Target, a DUF427 domain-containing protein from Dikarya: MSCATAKIGKTVLAKTDQWECVEGNVYFPRSSLQDSTGAFSLVKCDASTHCPWKGKASYYDIVIAETETVISEAAWYYEEPYKAAQNIKDYIAFYKNKVDVVVVVE

Starting nanobody (VHH), numbered sequentially: QVQLQESGGGLVQAGGSLRLSCAASGTSISSYSAGWYRQAPGKERELVAGISTDSEAQYADSVKSRFTISRDNAKNTVYLQMNSLKPEDTAVYYCAASRVGPRYLVYWGQGTQVTVSS

Modelled complex:
């Protein structure tokens, strides 16, 4: 069975069988976030970046509740992507050097 | 040292065509989304066209069907073919390349002037 998972250590941030893969990054629907458990929070920060194909990205820090660890600017999303990237509107992606993102196909 | 070098700008009559080139050095452009932006006097810089790492294109509504963005990764170059040019296309055109992983990187060219006379 196919599954995409994002985690930091033992803390699962997102898990889904429905994701988008765009330019080598995994984009998780917001419904897949495991944030109701209180184990972590996503805190919007002032950082932004721009892609000429996708548009402007907004960023989150990730706060791990148990350790109070802050992983700065670890996740991004596109609030108003350009037409070609509408399939990832509001989906969340994670930097792979900060978050363990694993996709299993089959 | 990563550099983007634009060329191909100039003066052209309305209805004419120009082809802009953006040659990258110091990195392989193949791992970047690339694009063209323009800035007319007294206006903010605006997106003209973007192209994904998989060569999927995106255009501003004002240039759709007239402009074509493409990339040639073997030549480390991104192109903008501009047809049916209008005076309102007059601007400095900038090439940009960006990618997100493992961290955000962005590079800009110095700009090339395009002037469309009526």
């Amino acid at each position: 069975m196919s599954c995409a998972t994002a985690k930091i250590g033992k803390t699962v941030l997102a898990k889904t069988d429905q994701w988008e893969c765009v330019e080598g990054n995994v984009y998780f629907p917001r419904s897949s976030l495991q944030d109701s458990t209180g184990a972590f929070s996503l805190v919007k920060c002032d950082a932004s970046t721009h892609c000429p194909w996708k548009g402007k990205a907004s960023y989150y820090d990730i706060v791990i509740a148990e350790t109070e660890t802050v992983i700065s600017e670890a996740a991004w999303y596109y609030e108003e992507p350009y037409k070609a990237a509408q399939n990832i509107k509001d989906y969340i992606a994670f930097y792979k050097n900060k978050v363990d993102v694993v996709v299993v196909v089959e | 040292q990563v550099q983007l070098q634009e060329s191909g700008g100039g003066l052209v009559q309305a209805g004419g065509s120009l082809r802009l080139s953006c040659a990258a050095s110091g990195t392989s452009i193949s791992s970047y989304s690339a694009g063209w932006y323009r800035q007319a006097p007294g206006k903010e810089r605006e997106l003209v066209a973007g192209i994904s790492t998989d060569s999927e294109a995106q255009y501003a509504d004002s240039v759709k069907s007239r402009f074509t963005i493409s990339r040639d990764n073997a030549k480390n170059t991104v192109y903008l073919q501009m047809n049916s040019l209008k005076p309102e296309d007059t601007a400095v055109y900038y090439c940009a390349a960006s990618r997100v992983g493992p961290r955000y990187l962005v590079y800009w060219g110095q700009g090339t002037q395009v002037t469309v006379s009526s």

All structures and effects on binding were computed, and none was measured.

S52V with V100L likely disfavored complex formation, and strongly. In the parent sequence, Ser52 of CDR2 lay against target Trp53, and Val100 of CDR3 against target Trp76 and Tyr95. Both mutations added hydrophobic bulk beside aromatic rings, yet the variant had no reliable docking arrangement. Neither could be blamed individually.

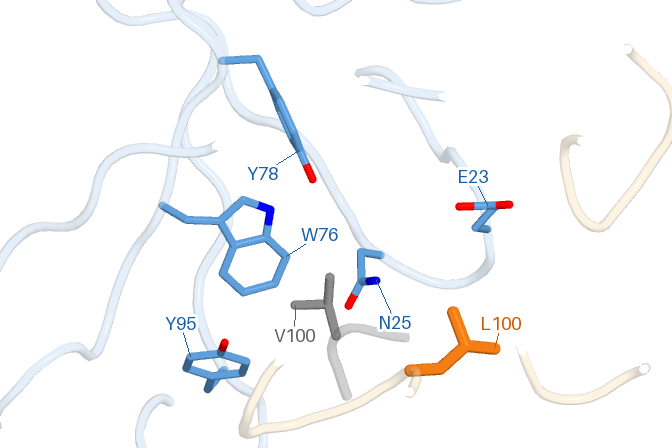
V100L overlaid on the parent's pose near target Glu23, Trp76 and Tyr95, with the old side chain gray, the new one orange and target residues blue. Here and below, any dashes link polar atoms that lie close in one sampled model; the text goes by what most predictions agree on, which may be fewer bonds.

Note re A34L with G50T: predicted affinity fell sharply. Ala34 (CDR1) had only grazed target Pro52, and Gly50 (CDR2) had grazed both that proline and target Trp53. The variant did not settle on the target, perhaps because these small residues occupied spaces too tight for branched side chains.

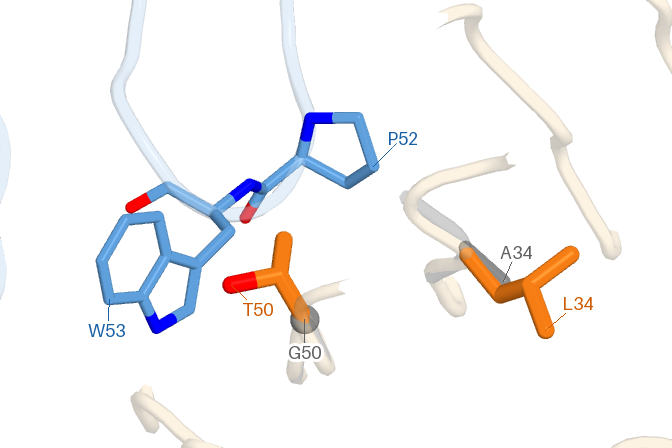
G50T and A34L overlaid on the parent's pose, with target Pro52 and Trp53.

The G35L/Y104L variant was dropped, with far worse predicted binding. Gly35 (CDR1) had sat at the edge of target Pro52, while Tyr104 (CDR3) had rested on target Thr49 and hydrogen-bonded to the backbone of target His50. Leucine added bulk at the first site and removed a polar aromatic side chain at the second. No dependable pose emerged to distinguish these effects.

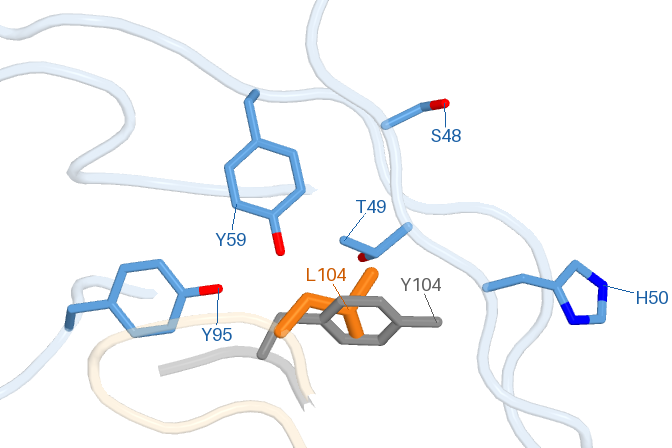
Y104L overlaid on the parent's pose, with target Thr49, His50 and Tyr59.

G35N with V100L likely made complex formation much less favorable. This put a polar amide in place of the glycine near target Pro52 and again lengthened the side chain facing target Trp76 and Tyr95. The binding mode was unresolved. Each position had now been changed twice, but never alone.

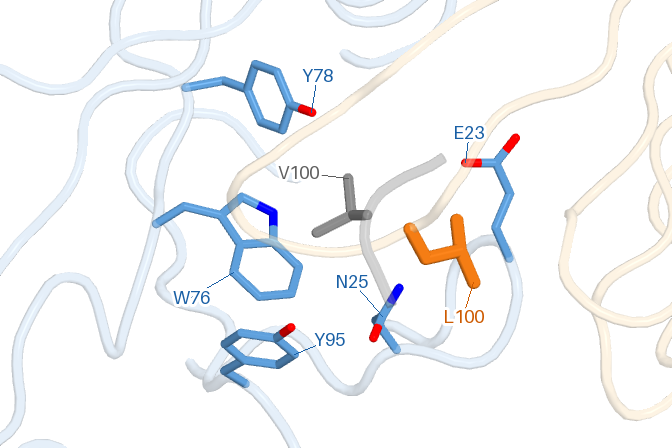
V100L with target Glu23, Trp76 and Tyr95.

Note re S52Q with E56V: modelled affinity was much weaker. Both CDR2 residues had leaned on target Trp53, and Glu56 had also formed a backbone hydrogen bond with it. No convincing complex was found. A longer residue at 52 or a β-branched one at 56 may have disturbed the loop's fit around the tryptophan.

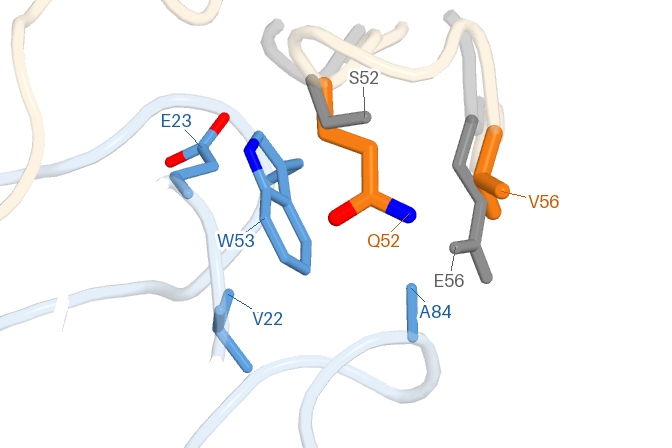
S52Q and E56V with target Glu23, Trp53 and Ala84.

The A34M/Q58L variant was set aside, as it was predicted to bind worse. Met34, like the alanine before it, only brushed target Pro52. In CDR2, Leu58 kept the glutamine's contact with target Tyr82 and reached target Ala84, but binder Ser33 lost its hydrogen bond to target Glu23. The added nonpolar contact apparently did not make up for losing that bond or the glutamine's amide.

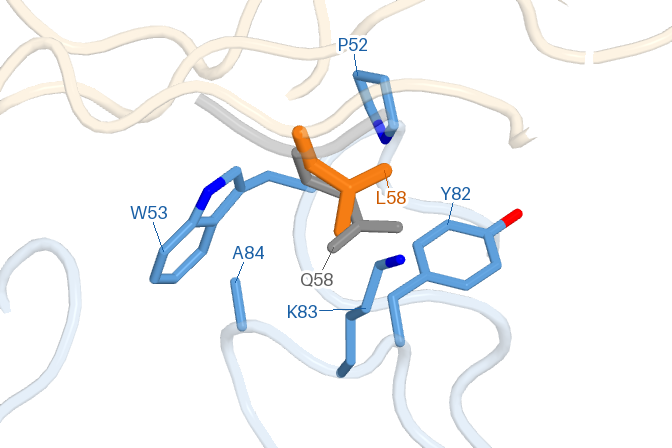
Q58L with target Trp53, Tyr82 and Ala84.

S98T likely favored complex formation, and this variant became the parent sequence. Ser98 (CDR3) had only skimmed target His50, Cys51 and Pro52, whereas threonine packed against the proline. Its extra methyl group plausibly filled a small gap while the hydroxyl was retained. New hydrogen bonds joined binder Ser33 to target Trp53, binder Thr53 to target Glu23, and the backbone of binder Pro102 to target Asn97. Binder Glu56 gave up its bond and packing with target Trp53.

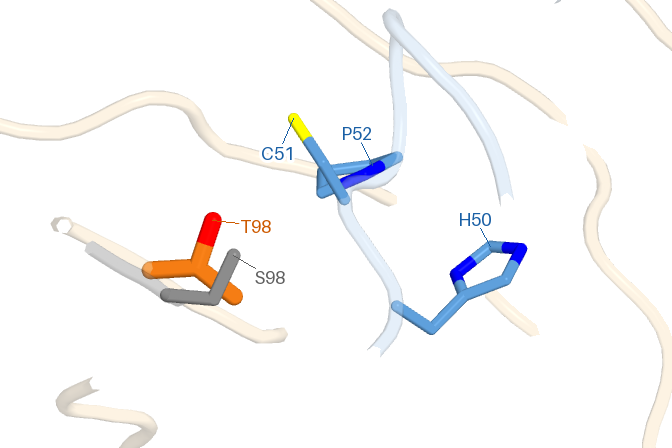
S98T with target His50, Cys51 and Pro52.

Note re G35L with E56Q: computed affinity dropped far below that of the new parent. Gly35 had been in marginal contact with target Pro52, and Glu56 with target Trp53 and Ala84. The variant had no trustworthy pose. Glutamine was a mild change at a lightly engaged site, so crowding at binder position 35 seemed the likelier, though unproven, cause.

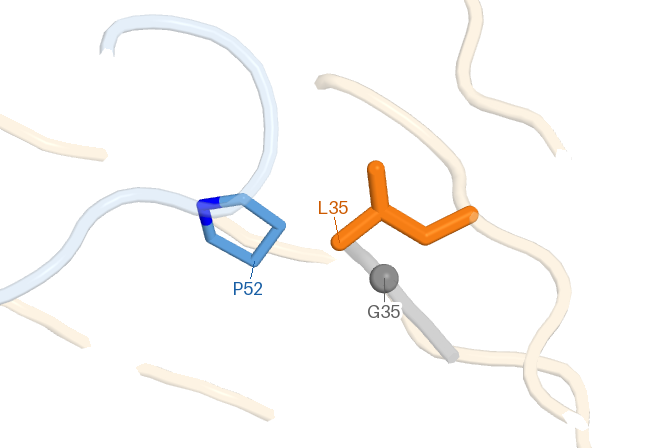
G35L with target Pro52.

The G50A variant was discarded, with much poorer predicted binding. A single methyl group, added where the glycine approached target Pro52 and Trp53, was enough to leave the complex without a well-defined pose. Together with the earlier threonine variant, this suggested that binder position 50 had no room for a side chain, or needed glycine's backbone freedom.

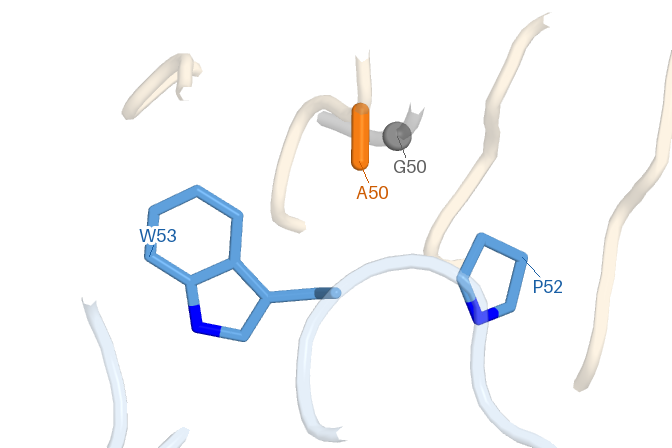
G50A with target Pro52 and Trp53.

S33R with E56D likely disfavored complex formation by a wide margin. Ser33 (CDR1) had hydrogen-bonded to target Glu23 and Trp53, while Glu56 had been peripheral. Arginine could in principle pair with the target glutamate, but no stable placement was predicted. It may have been too long for a site that serine bridged at close range, although the shorter acid at 56 could also have contributed.

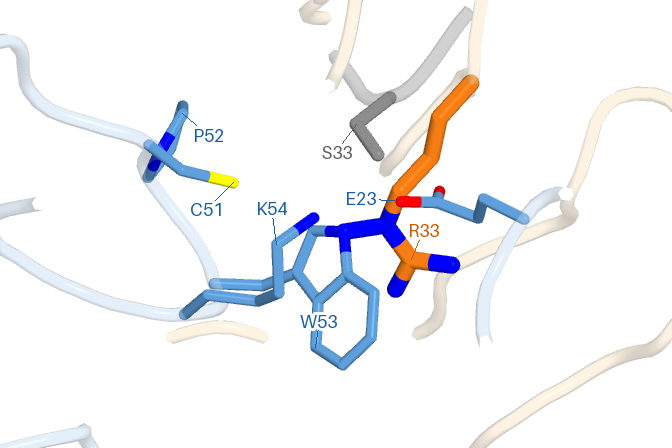
S33R with target Glu23, Pro52 and Trp53.

Note re S33L with S52Y: expected affinity was greatly reduced. Leucine removed the hydroxyl that had bonded to target Glu23 and Trp53, and tyrosine put a large ring where serine had fitted against that same tryptophan. The docking was uncertain, consistent with this patch preferring small polar partners.

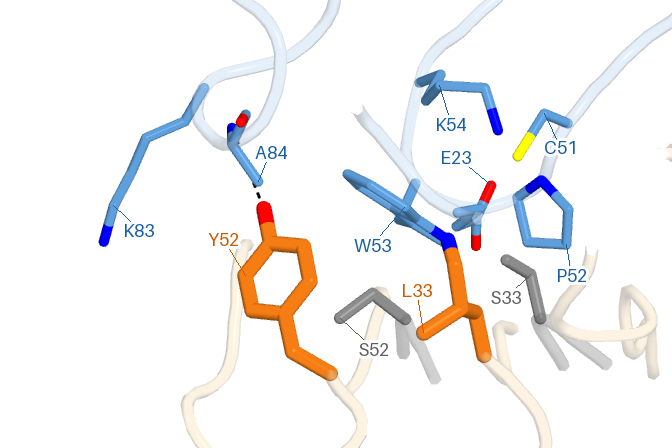
S33L and S52Y with target Glu23, Pro52 and Trp53.

The S33L/P102W variant was not kept, since modelled binding was far worse. Besides again removing the Ser33 hydroxyl, it placed a bulky indole in CDR3, where Pro102 had packed against target Asn97 and bonded to it through the backbone. No credible pose resulted. Every replacement of Ser33 had fared badly, though always alongside another mutation.

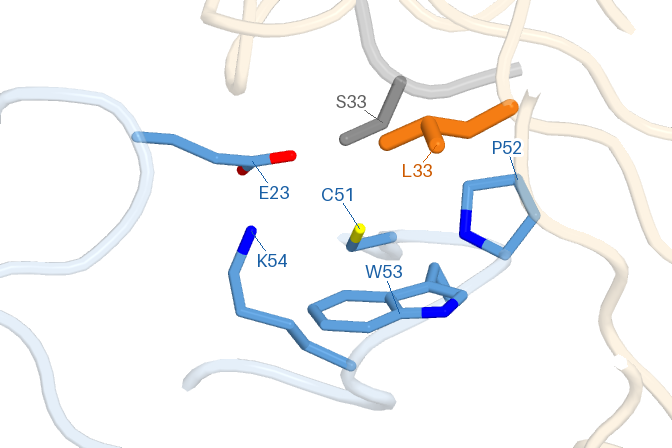
S33L with target Glu23, Pro52 and Trp53.

S52M with T53V likely worked strongly against complex formation. Binder Thr53 (CDR2) had held target Glu23 through packing and through backbone and side-chain hydrogen bonds. Valine has a similar shape but no hydroxyl to offer a carboxylate, and methionine again enlarged the residue beside target Trp53. Either could explain why the variant found no clear binding mode.

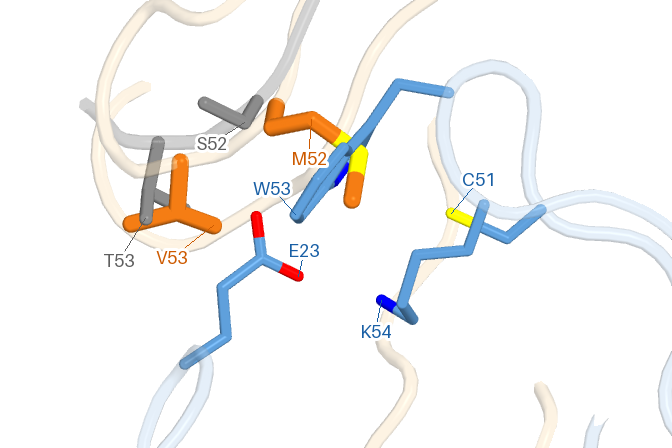
S52M and T53V overlaid on the parent's pose, with target Glu23 and Trp53.

Note re A57L with P102N: predicted affinity improved, and both mutations entered the parent sequence. Ala57 (CDR2) had grazed target Ala84, and Leu57 made no persistent target contact. Asn102 still lay against target Asn97 but lacked the proline's backbone bond to it. These contacts did not explain the gain, and neither mutation could be credited alone.

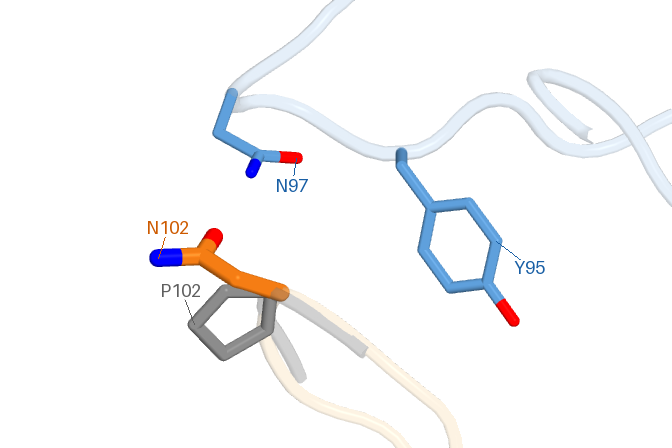
P102N with target Tyr95 and Asn97.

The R103P/Y104K variant was a keeper, predicted to bind better, and became the parent sequence. Arg103 (CDR3) had hardly reached target Tyr95. Pro103 nestled against target Tyr59, Trp76 and Tyr95, with backbone hydrogen bonds to target Thr49 and Tyr59. Lys104 traded the tyrosine's contacts with target Thr49 and His50 for packing and a backbone bond with target Tyr59, plus a salt bridge to target Glu73. Proline's ring suits aromatic surfaces and lysine complements an acid, so both may have helped.

Other contacts shifted too. Binder Tyr37, in the framework, exchanged a hydrogen bond to target His50 for one to target Tyr82. Binder Ser52 now met target Glu23, binder Glu56 regained its backbone bond to target Trp53, and binder Ser33 let go of target Pro52 and Trp53.

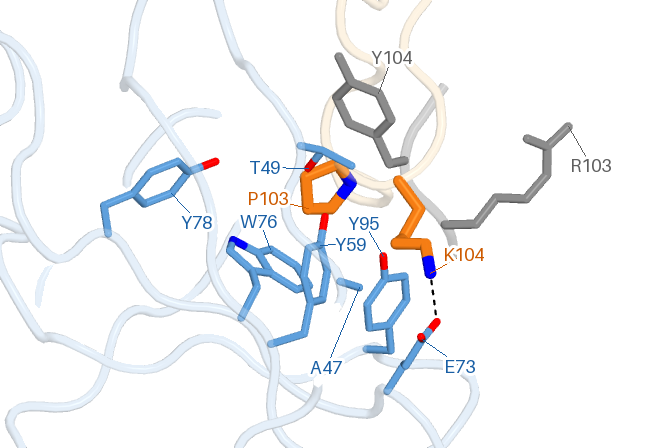
R103P and Y104K with target Thr49, Tyr59, Glu73, Trp76 and Tyr95.

I51T likely disfavored complex formation, and the parent sequence was retained. Isoleucine and threonine at this CDR2 position both made only glancing contact with target Trp53. Binder Ser33 recovered its bond to that tryptophan, but the newly gained contacts of binder Tyr37, Ser52 and Glu56 disappeared, and binder Lys64 came near the like-charged target Lys83. The effect seemed indirect, perhaps because the smaller, polar residue supported CDR2 less well.

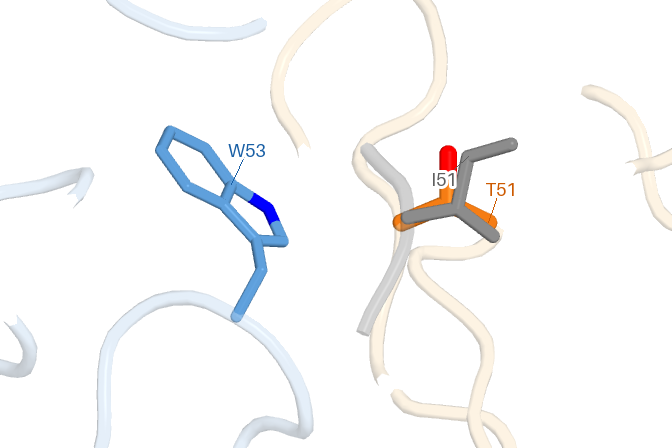
I51T with target Trp53.

The best design overall carried A57L, S98T, P102N, R103P and Y104K. It had a confidently modelled interface and was predicted to bind far better than the starting nanobody.

Final sequence: QVQLQESGGGLVQAGGSLRLSCAASGTSISSYSAGWYRQAPGKERELVAGISTDSELQYADSVKSRFTISRDNAKNTVYLQMNSLKPEDTAVYYCAATRVGNPKLVYWGQGTQVTVSS

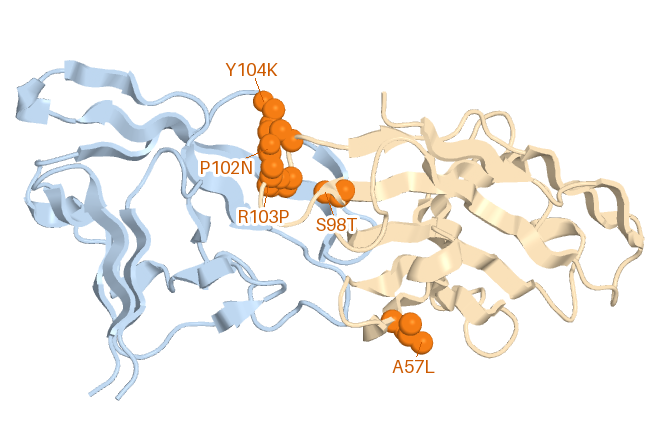
The whole final complex, with the target pale blue, the binder pale orange and side chains that differ from the start shown as orange spheres.

For this target, the predictions favored small residues around its Glu23, Pro52 and Trp53. Binder Ser33 and Thr53 supplied hydrogen bonds to the glutamate, Ser52 fitted against the glutamate and tryptophan, and Gly35 and Gly50 presumably left room for the target's loop. Framework Tyr37 and Leu47 covered target Pro52 and Tyr82. Binder Gln58 bonded to the target backbone at Trp53 and from Tyr82 to Ala84, and binder Asp61 paired with target Lys83.

In CDR3, the predictions favored modest extra bulk with a hydroxyl at 98, where threonine ended up against target Cys51 and bonded to the backbone of target His50. They also favored proline at 103 against the target's aromatic Tyr59, Trp76 and Tyr95, together with lysine at 104 for target Glu73. Binder Asn102 offered a polar partner to target Tyr95.

The predictions argued most directly against a side chain at binder position 50 and against replacing Ile51 with threonine. On the weaker evidence of paired mutations, they also discouraged enlarging binder positions 33, 34, 35, 52 and 100, replacing Glu56, or removing the polar groups of Thr53 and Gln58.